Editing an antibody Fv against a Chryseobacterium Lrp/AsnC regulator

The starting design was an antibody Fv modelled against an Lrp/AsnC family transcriptional regulator from an unclassified Chryseobacterium, possibly a single domain of it.

Target: MTVFAQIQLKEHQQKALLSFMNEASKISEVMECYHMTGAFDILLKVCVKDMEEYTAVISNKLSNLPFVGTIQSVFVLTEAKRELGYDIQ

Starting design: VH: QVQLVQSGAEVKKPGSSVKVSCKASGGDFSYYQTGWVRQAPGQGLEWVGSVIQAYDMINYARKFQGRVTITADKSSNIAYMELTSLRFEDTAVYYCARISNFVEIGGNNTKLHLKVVWGQGTTVTVSS VL: QSALTQPPSASGSPGQSVTISCTGTYNDIGDHNYVSWYQQHAGKVPKLMIFEVSKRPSGVPDRFSGSKSGNTASLTVSGLQAEDEADYYCSSFVYTHNRLVFGGGTKLTVL

Co-folded model of the target and the binder:
């Protein structure tokens, strides 16, 4: 399961940004980390087995990142045929 | 904070098309999920589809696949749902919804939350 | 067809408690899914009564409560009042398909 985590930081200074990105890159579930311009500050690509693992990553790892304010999660569709299975009913 | 304002009621003939708009206040619309849900008279709520434009993530309920097109215009912060080949059973109220899965750090509860903001609804009547 | 199964009707006398069930699959209800409940009076738009399984929006009385066990969510209306007579719909957010799924609705009658 892939999740795009859209991060808003509590502070928007370059020091806060670099501190966050440095610590986020140490998290094994974080595959990609990007500085963004626009609606939010950081995009993380997070890979986990399921929602149980994702909620644990939120609680134990992402919540501890420096200056983290708001995390918005977008869940990536992994199988097109699973979507078709919902519609067949 | 966020408000979704939909286009006005429409009366359409069978075989025609309708395009319902949903304007969001503020922010970059393309990074949020915009869903569409309908309710026919005397019936329950039914998923039509959604878009997250920034990720090219589009889903349509199978019932509507081939007849529905859901888009978002980043420059105007307007999402659209177009339904073609209208039938009498397409008479319904059509709602847009912004769906957000989020965590706020430093709040009372550090866990995933779900927020759904609904538009006011657009009545589409299909009659001859 | 509805993805979530609700009883088509429920009833109770004033002052009693009524529980409405909402059953789905593991992916639809049991996988940390957030369930919401909507109340709809005849001719009106649906009103959110419960979100995130058990939370009440401001202005919703505490006699409305929600819970979830396994693949079944429940809405309980205690101290039943005449104005509680309405249709009730459950909804769940399904992470694997990024969609809301809905129950078929339950008509609650106050006897």
């Amino acid at each position: 399961m892939t999740v795009f985590a859209q991060i808003q930081l509590k502070e928007h200074q370059q020091k806060a940004l670099l501190s966050f990105m440095n610590e986020a890159s140490k998290i094994s579930e974080v595959m990609e980390c990007y500085h963004m311009t626009g609606a939010f500050d950081i995009l993380l690509k997070v890979c986990v087995k399921d929602m149980e693992e994702y909620t644990a990553v939120i609680s134990n790892k992402l919540s501890n990142l420096p200056f983290v304010g708001t995390i918005q999660s977008v869940f990536v569709l992994t199988e097109a045929k699973r979507e078709l299975g919902y519609d067949i009913q | 904070q966020v408000q979704l304002v939909q286009s006005g009621a429409e009366v359409k003939k069978p075989g025609s098309s309708v395009k319902v708009s949903c304007k969001a206040s503020g922010g970059d619309f393309s990074y949020y999920q915009t869903g569409w849900v309908r309710q026919a008279p005397g019936q329950g709520l039914e998923w039509v589809g959604s878009v997250i434009q920034a990720y090219d993530m589009i889903n349509y309920a199978r019932k509507f696949q081939g007849r529905v097109t859901i888009t978002a215009d980043k420059s105007s912060n307007i999402a659209y749902m177009e339904l073609t080949s209208l039938r009498f059973e397409d008479t319904a109220v059509y709602y847009c919804a912004r769906i957000s899965n989020f965590v706020e750090i430093g709040g009372n509860n550090t866990k995933l939350h779900l927020k759904v903001v609904w538009g006011q609804g657009t009545t589409v009547t299909v009659s001859s | 067809q509805s993805a979530l199964t609700q009883p088509p009707s429920a009833s109770g006398s004033p002052g009693q408690s009524v529980t409405i069930s909402c059953t789905g699959t593991y992916n639809d209800i049991g996988d940390h899914n957030y369930v919401s409940w909507y109340q709809q009076h005849a001719g009106k738009v649906p009103k959110l009564m419960i979100f995130e399984v058990s939370k009440r929006p401001s202005g919703v009385p505490d006699r409305f409560s929600g819970s979830k066990s396994g693949n079944t969510a429940s809405l309980t209306v205690s101290g039943l009042q005449a104005e509680d007579e309405a249709d009730y719909y459950c909804s769940s957010f399904v992470y694997t398909h990024n969609r809301l799924v809905f129950g078929g609705g339950t008509k609650l009658t106050v006897l």

Numbering is sequential along each chain. All structures and binding outcomes here were computed, not measured.

CDR-H3 lay along a target strand, with heavy-chain N101, V103 and I105 making backbone hydrogen bonds to target S73, I71 and G69. Heavy-chain Y31 rested on target Q6 and F40, while heavy-chain Y55 covered target F4 and V74 and hydrogen-bonded to Q6. Light-chain D31, H32 and Y95 gathered around target M51, E52 and F75. Each mutant was compared with the parent sequence, the best design up to that point.

Light-chain D28S was disfavored by the calculation. Neither side chain held steady contact with the target, but light-chain H32 left target E52 and heavy-chain Y31 left Q6. The aspartate may have helped shape CDR-L1.

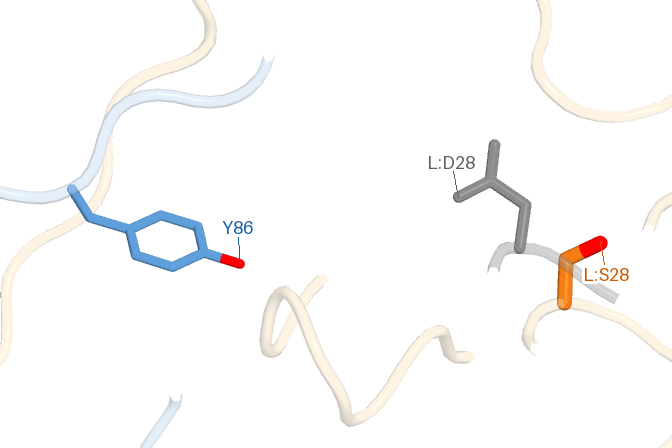
Light-chain D28S with target Y86; close-ups show the old side chain in gray, the new in orange and target residues in blue. Here and below, any dashes link polar atoms that lie close in one sampled model; only those that persist from model to model count as bonds in the text.

Heavy-chain I58V/V103R was strongly disfavored, and no reliable complex was predicted. Heavy-chain I58 had made no lasting contact, whereas V103 had sat against target I58. A long, charged arginine probably suited that nonpolar spot poorly, though the edits were not separated.

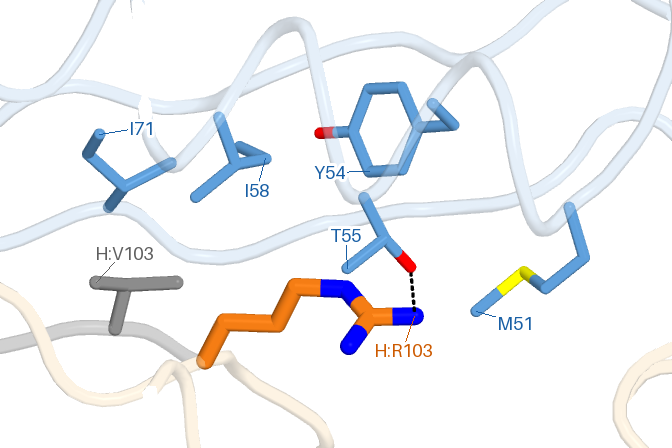
Heavy-chain V103R with target M51, Y54, T55, I58 and I71.

The calculation was indifferent to heavy-chain N101L. Leucine kept the backbone bond to target S73 and the contact with F75, but no longer packed against S73. Backbone bonds use atoms that nearly all residues share, so they can survive a change of side chain.

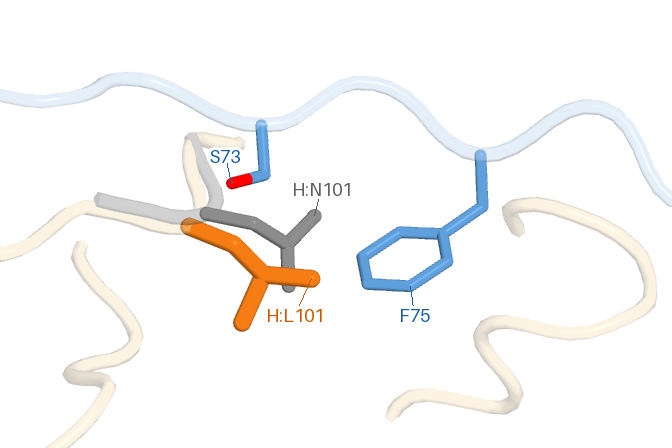
Heavy-chain N101L with target S73 and F75.

Light-chain Y95F was disfavored. The ring lay against target M51 and F75 with or without its hydroxyl, so the contacts did not explain the decline.

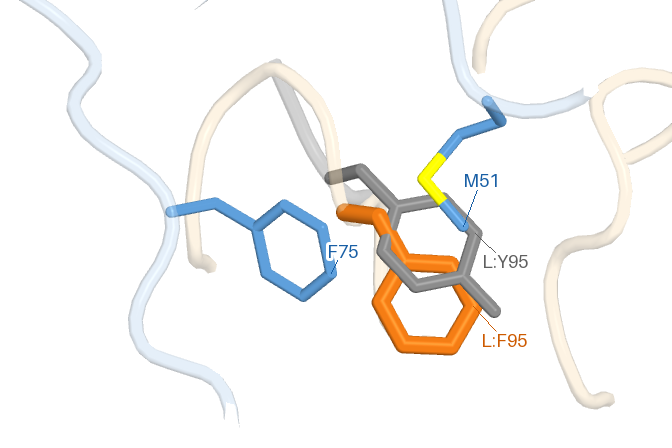
Light-chain Y95F with target M51 and F75.

Light-chain H97F made little difference. Histidine had grazed target L77, and phenylalanine leaned on R82 instead, a new contact that brought no predicted benefit.

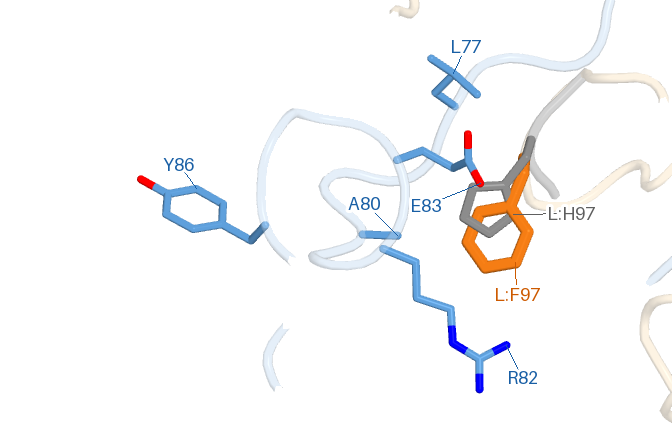
Light-chain H97F with target L77, A80, R82, E83 and Y86.

Heavy-chain Y31N with light-chain F93R was strongly disfavored, leaving no dependable pose. The pair removed a ring from target Q6 and F40 and put a charge where phenylalanine had brushed target F75. Either change could have been responsible.

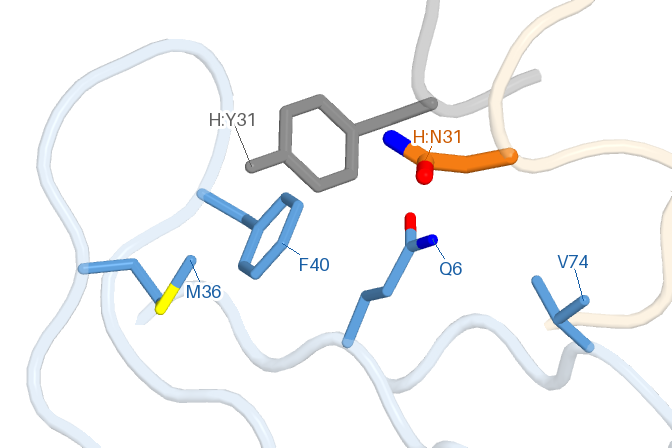
Heavy-chain Y31N with target Q6, M36, F40 and V74.

The calculation disfavored heavy-chain E104L. Both residues only skimmed target G69 and T70. Leucine found nothing more to bury itself against, so this position may be exposed and better suited to a polar group.

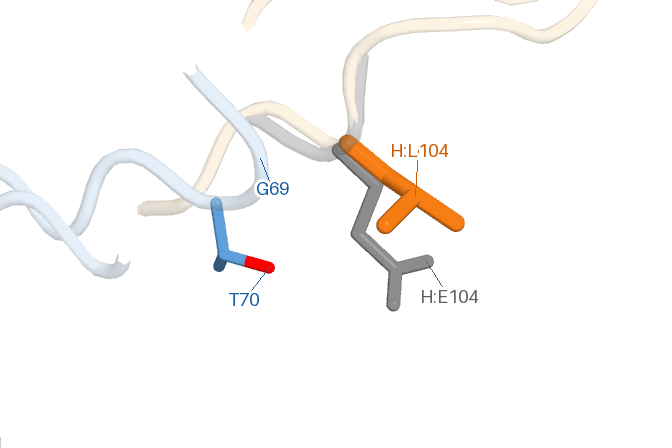
Heavy-chain E104L with target G69 and T70.

Heavy-chain V103A was neutral. Alanine lost contact with target I58 but retained the backbone bond to I71, against which heavy-chain I105 now settled. The backbone seemed to matter more here than valine's bulk.

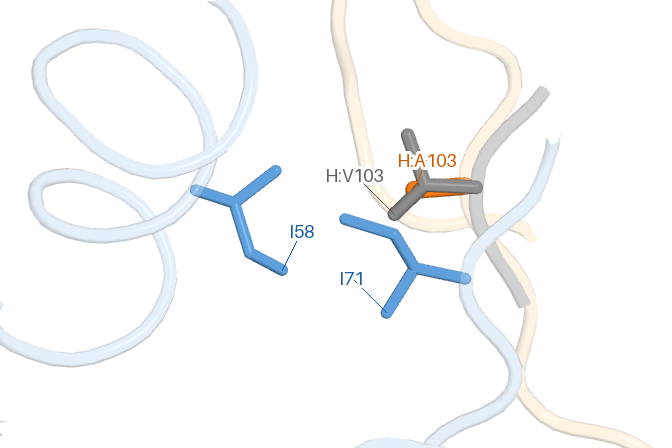
Heavy-chain V103A with target I58 and I71.

Light-chain N98F was strongly disfavored. Asparagine had lightly touched target F75 and L77, and phenylalanine pressed against both as well as V74, which heavy-chain M57 lost. The ring may have crowded its neighbors, a reminder that added contact need not improve a fit.

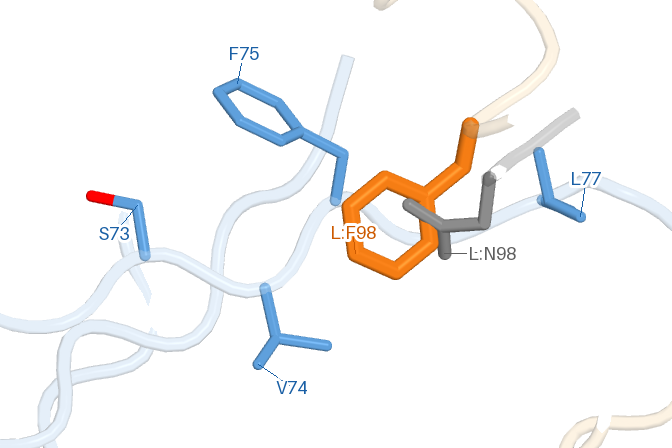
Light-chain N98F with target S73, V74, F75 and L77.

Heavy-chain N101H was favored and became the parent sequence. Histidine preserved the backbone bond to target S73 and the packing against S73 and F75. Heavy-chain V103 and I105 now both met target I71, and heavy-chain Y31 reached A39, although heavy-chain M57 left V74. A compact, polar ring may have seated the loop better than asparagine or leucine.

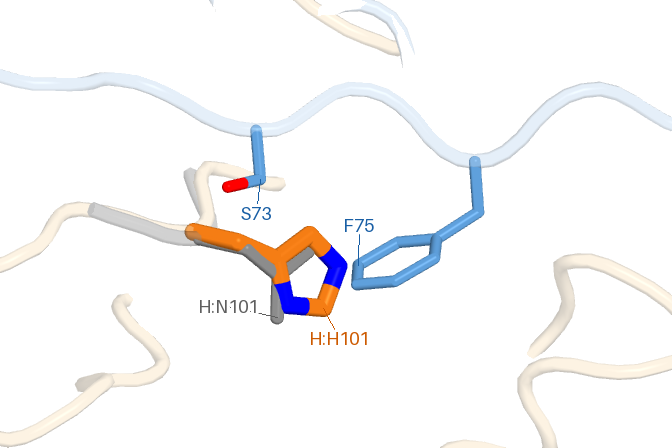
Heavy-chain N101H with target S73 and F75.

Light-chain D28Y/N98I was disfavored. Position 28 again stayed clear of the target. In the new parent sequence, light-chain N98 hydrogen-bonded to the backbone of target F75, and isoleucine gave up that bond while gaining contact with L77. Light-chain D31 also separated from target M51. Either edit could have contributed.

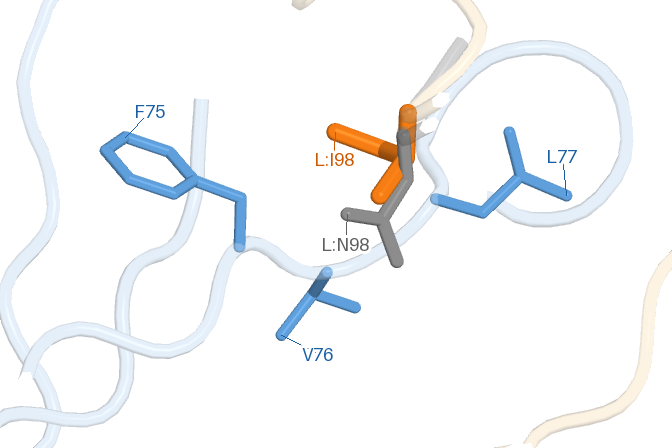
Light-chain N98I with target F75, V76 and L77.

The calculation strongly disfavored light-chain Y95F/R99Y. Position 95 still met target M51 and F75, and position 99 had no steady partner in either form. Light-chain D31 lost its bond to the target M51 backbone and heavy-chain Y31 left A39, suggesting an indirect shift. Y95F had already been disfavored alone, in the earlier parent sequence.

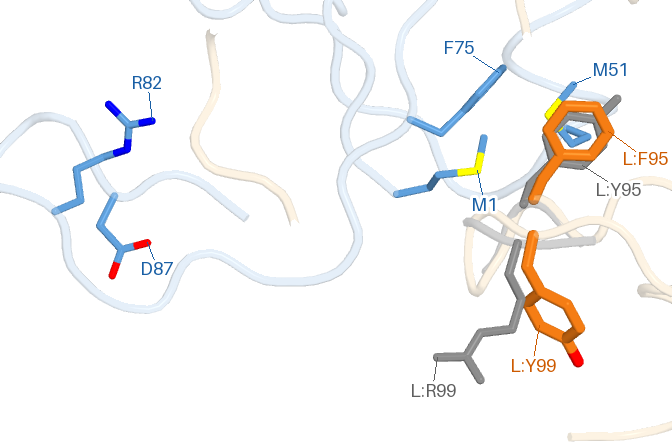
Light-chain Y95F/R99Y with target M1, M51, F75, R82 and D87.

Heavy-chain F102S with light-chain N98S was favored, and both edits were carried forward. Position 102 remained at the fringe of target I71 and Q72, while light-chain S98 kept the packing and hydrogen bond to F75. Heavy-chain V103 lost target I58. Smaller side chains may have eased the fit, but neither edit could be credited alone.

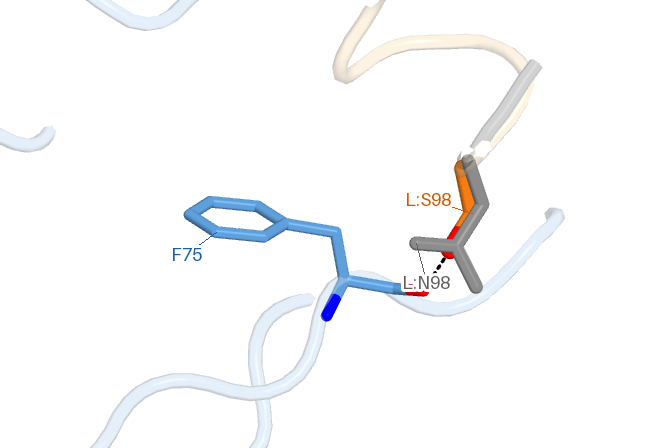
Light-chain N98S with target F75.

Light-chain Y26D was strongly disfavored. Tyrosine had hydrogen-bonded to target D50, whereas aspartate made no stable contact and added negative charge near acidic D50 and E52. Heavy-chain Y31 and Y32 also lost bonds to target Q72. The missing hydrogen bond and charge repulsion were both plausible causes.

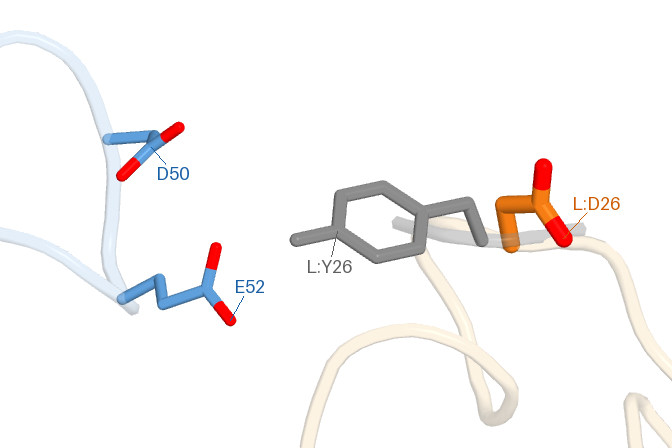
Light-chain Y26D with target D50 and E52.

The calculation favored heavy-chain L112F, which joined the parent sequence. Leucine had rested on target S73 and F75, while phenylalanine lay against M51, T55 and I58 on a helix. The broader ring probably covered this largely nonpolar surface well, outweighing the loss of bonds from heavy-chain Y31 and Y32 to target Q72.

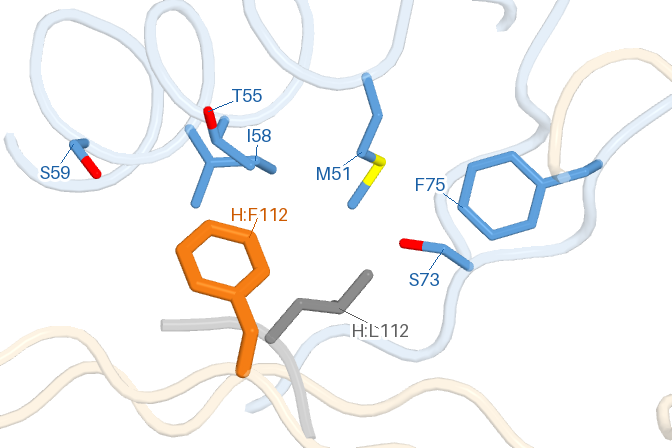
Heavy-chain L112F with target M51, T55, I58, S59, S73 and F75.

Heavy-chain H101R/T110V was strongly disfavored. Position 110 stayed marginal, near target I58, S59 and S63. Arginine kept the backbone bond to target S73 but stopped packing against it, while heavy-chain F112 lost M51 and light-chain S98 lost its packing on F75. Arginine's length and charge may have disturbed this cluster, though T110V could have contributed.

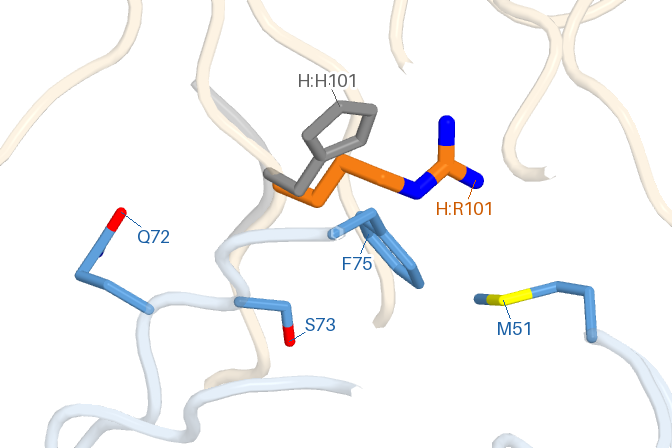
Heavy-chain H101R with target M51, Q72, S73 and F75.

Heavy-chain Y55D with light-chain D31F was strongly disfavored, and the mutant had no trustworthy placement. Tyrosine had covered target F4, L43 and V74 and bonded to Q6, a role aspartate could hardly fill. Light-chain D31, despite sitting near the like charge of target D50, had bonded to the M51 and E52 backbone, which a phenylalanine side chain cannot do. Either loss might have sufficed.

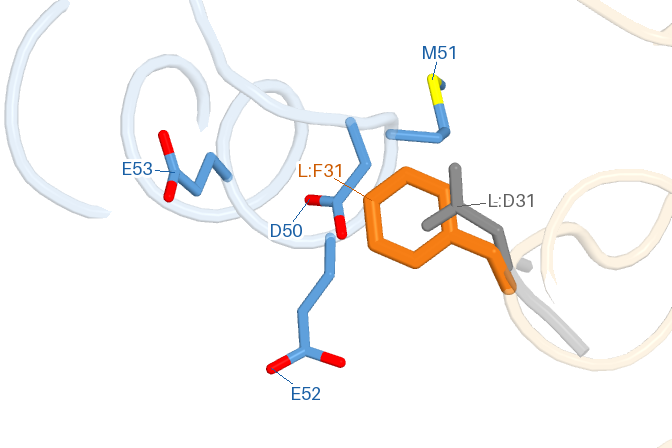
Light-chain D31F, laid onto the earlier design's pose, with target D50, M51, E52 and E53.

Light-chain Y26V/S98L was strongly disfavored. Valine lost the hydrogen bond to target D50, and leucine lost the one to the F75 backbone while still touching F75 and L77. Heavy-chain F112 also left target M51. Both edits traded hydrogen bonding for nonpolar surface, and their effects could not be told apart.

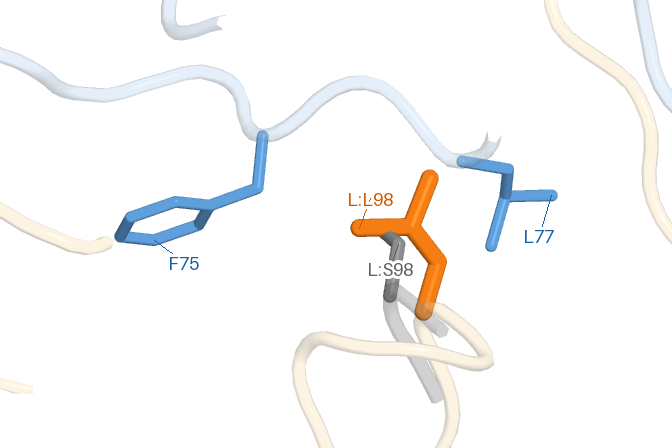
Light-chain S98L with target F75 and L77.

The best design carried heavy-chain N101H/F102S/L112F and light-chain N98S. The calculation strongly favored it over the start and predicted its interface with confidence.

Final design: VH: QVQLVQSGAEVKKPGSSVKVSCKASGGDFSYYQTGWVRQAPGQGLEWVGSVIQAYDMINYARKFQGRVTITADKSSNIAYMELTSLRFEDTAVYYCARISHSVEIGGNNTKFHLKVVWGQGTTVTVSS VL: QSALTQPPSASGSPGQSVTISCTGTYNDIGDHNYVSWYQQHAGKVPKLMIFEVSKRPSGVPDRFSGSKSGNTASLTVSGLQAEDEADYYCSSFVYTHSRLVFGGGTKLTVL

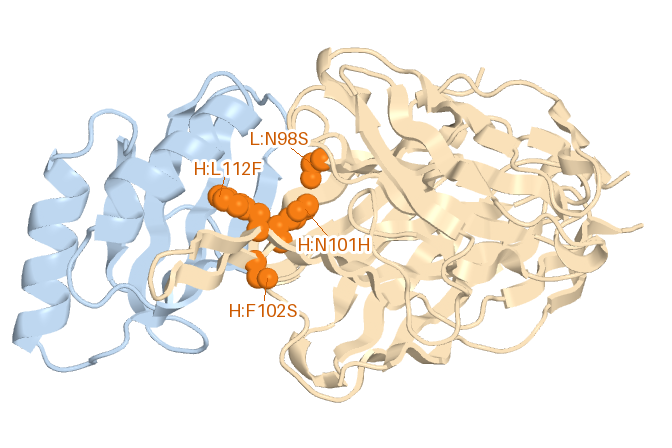
The final complex, with the target in pale blue, the binder in pale orange and side chains that differ from the start as orange spheres.

For this target, the predictions favor a CDR-H3 whose backbone pairs with target I71 and S73, with histidine at heavy-chain 101 and a small nonpolar residue at 103. Phenylalanine at heavy-chain 112 suits the helix face of target M51, T55 and I58. Heavy-chain Y31 and Y55 cover the patch around target F4, Q6, F40 and V74, although they were only replaced in paired edits.

On the light chain, the predictions favor tyrosine at 95 against target M51 and F75, and a small hydrogen-bonding side chain at 98 for the F75 backbone. They also support keeping light-chain Y26 and D31 bonded to the target's D50 to E52 segment, along with light-chain D28 and heavy-chain E104 despite little or no direct contact. They argue against bulky nonpolar residues at light-chain 98, an acid at light-chain 26 and, more tentatively, arginine at heavy-chain 101 or 103.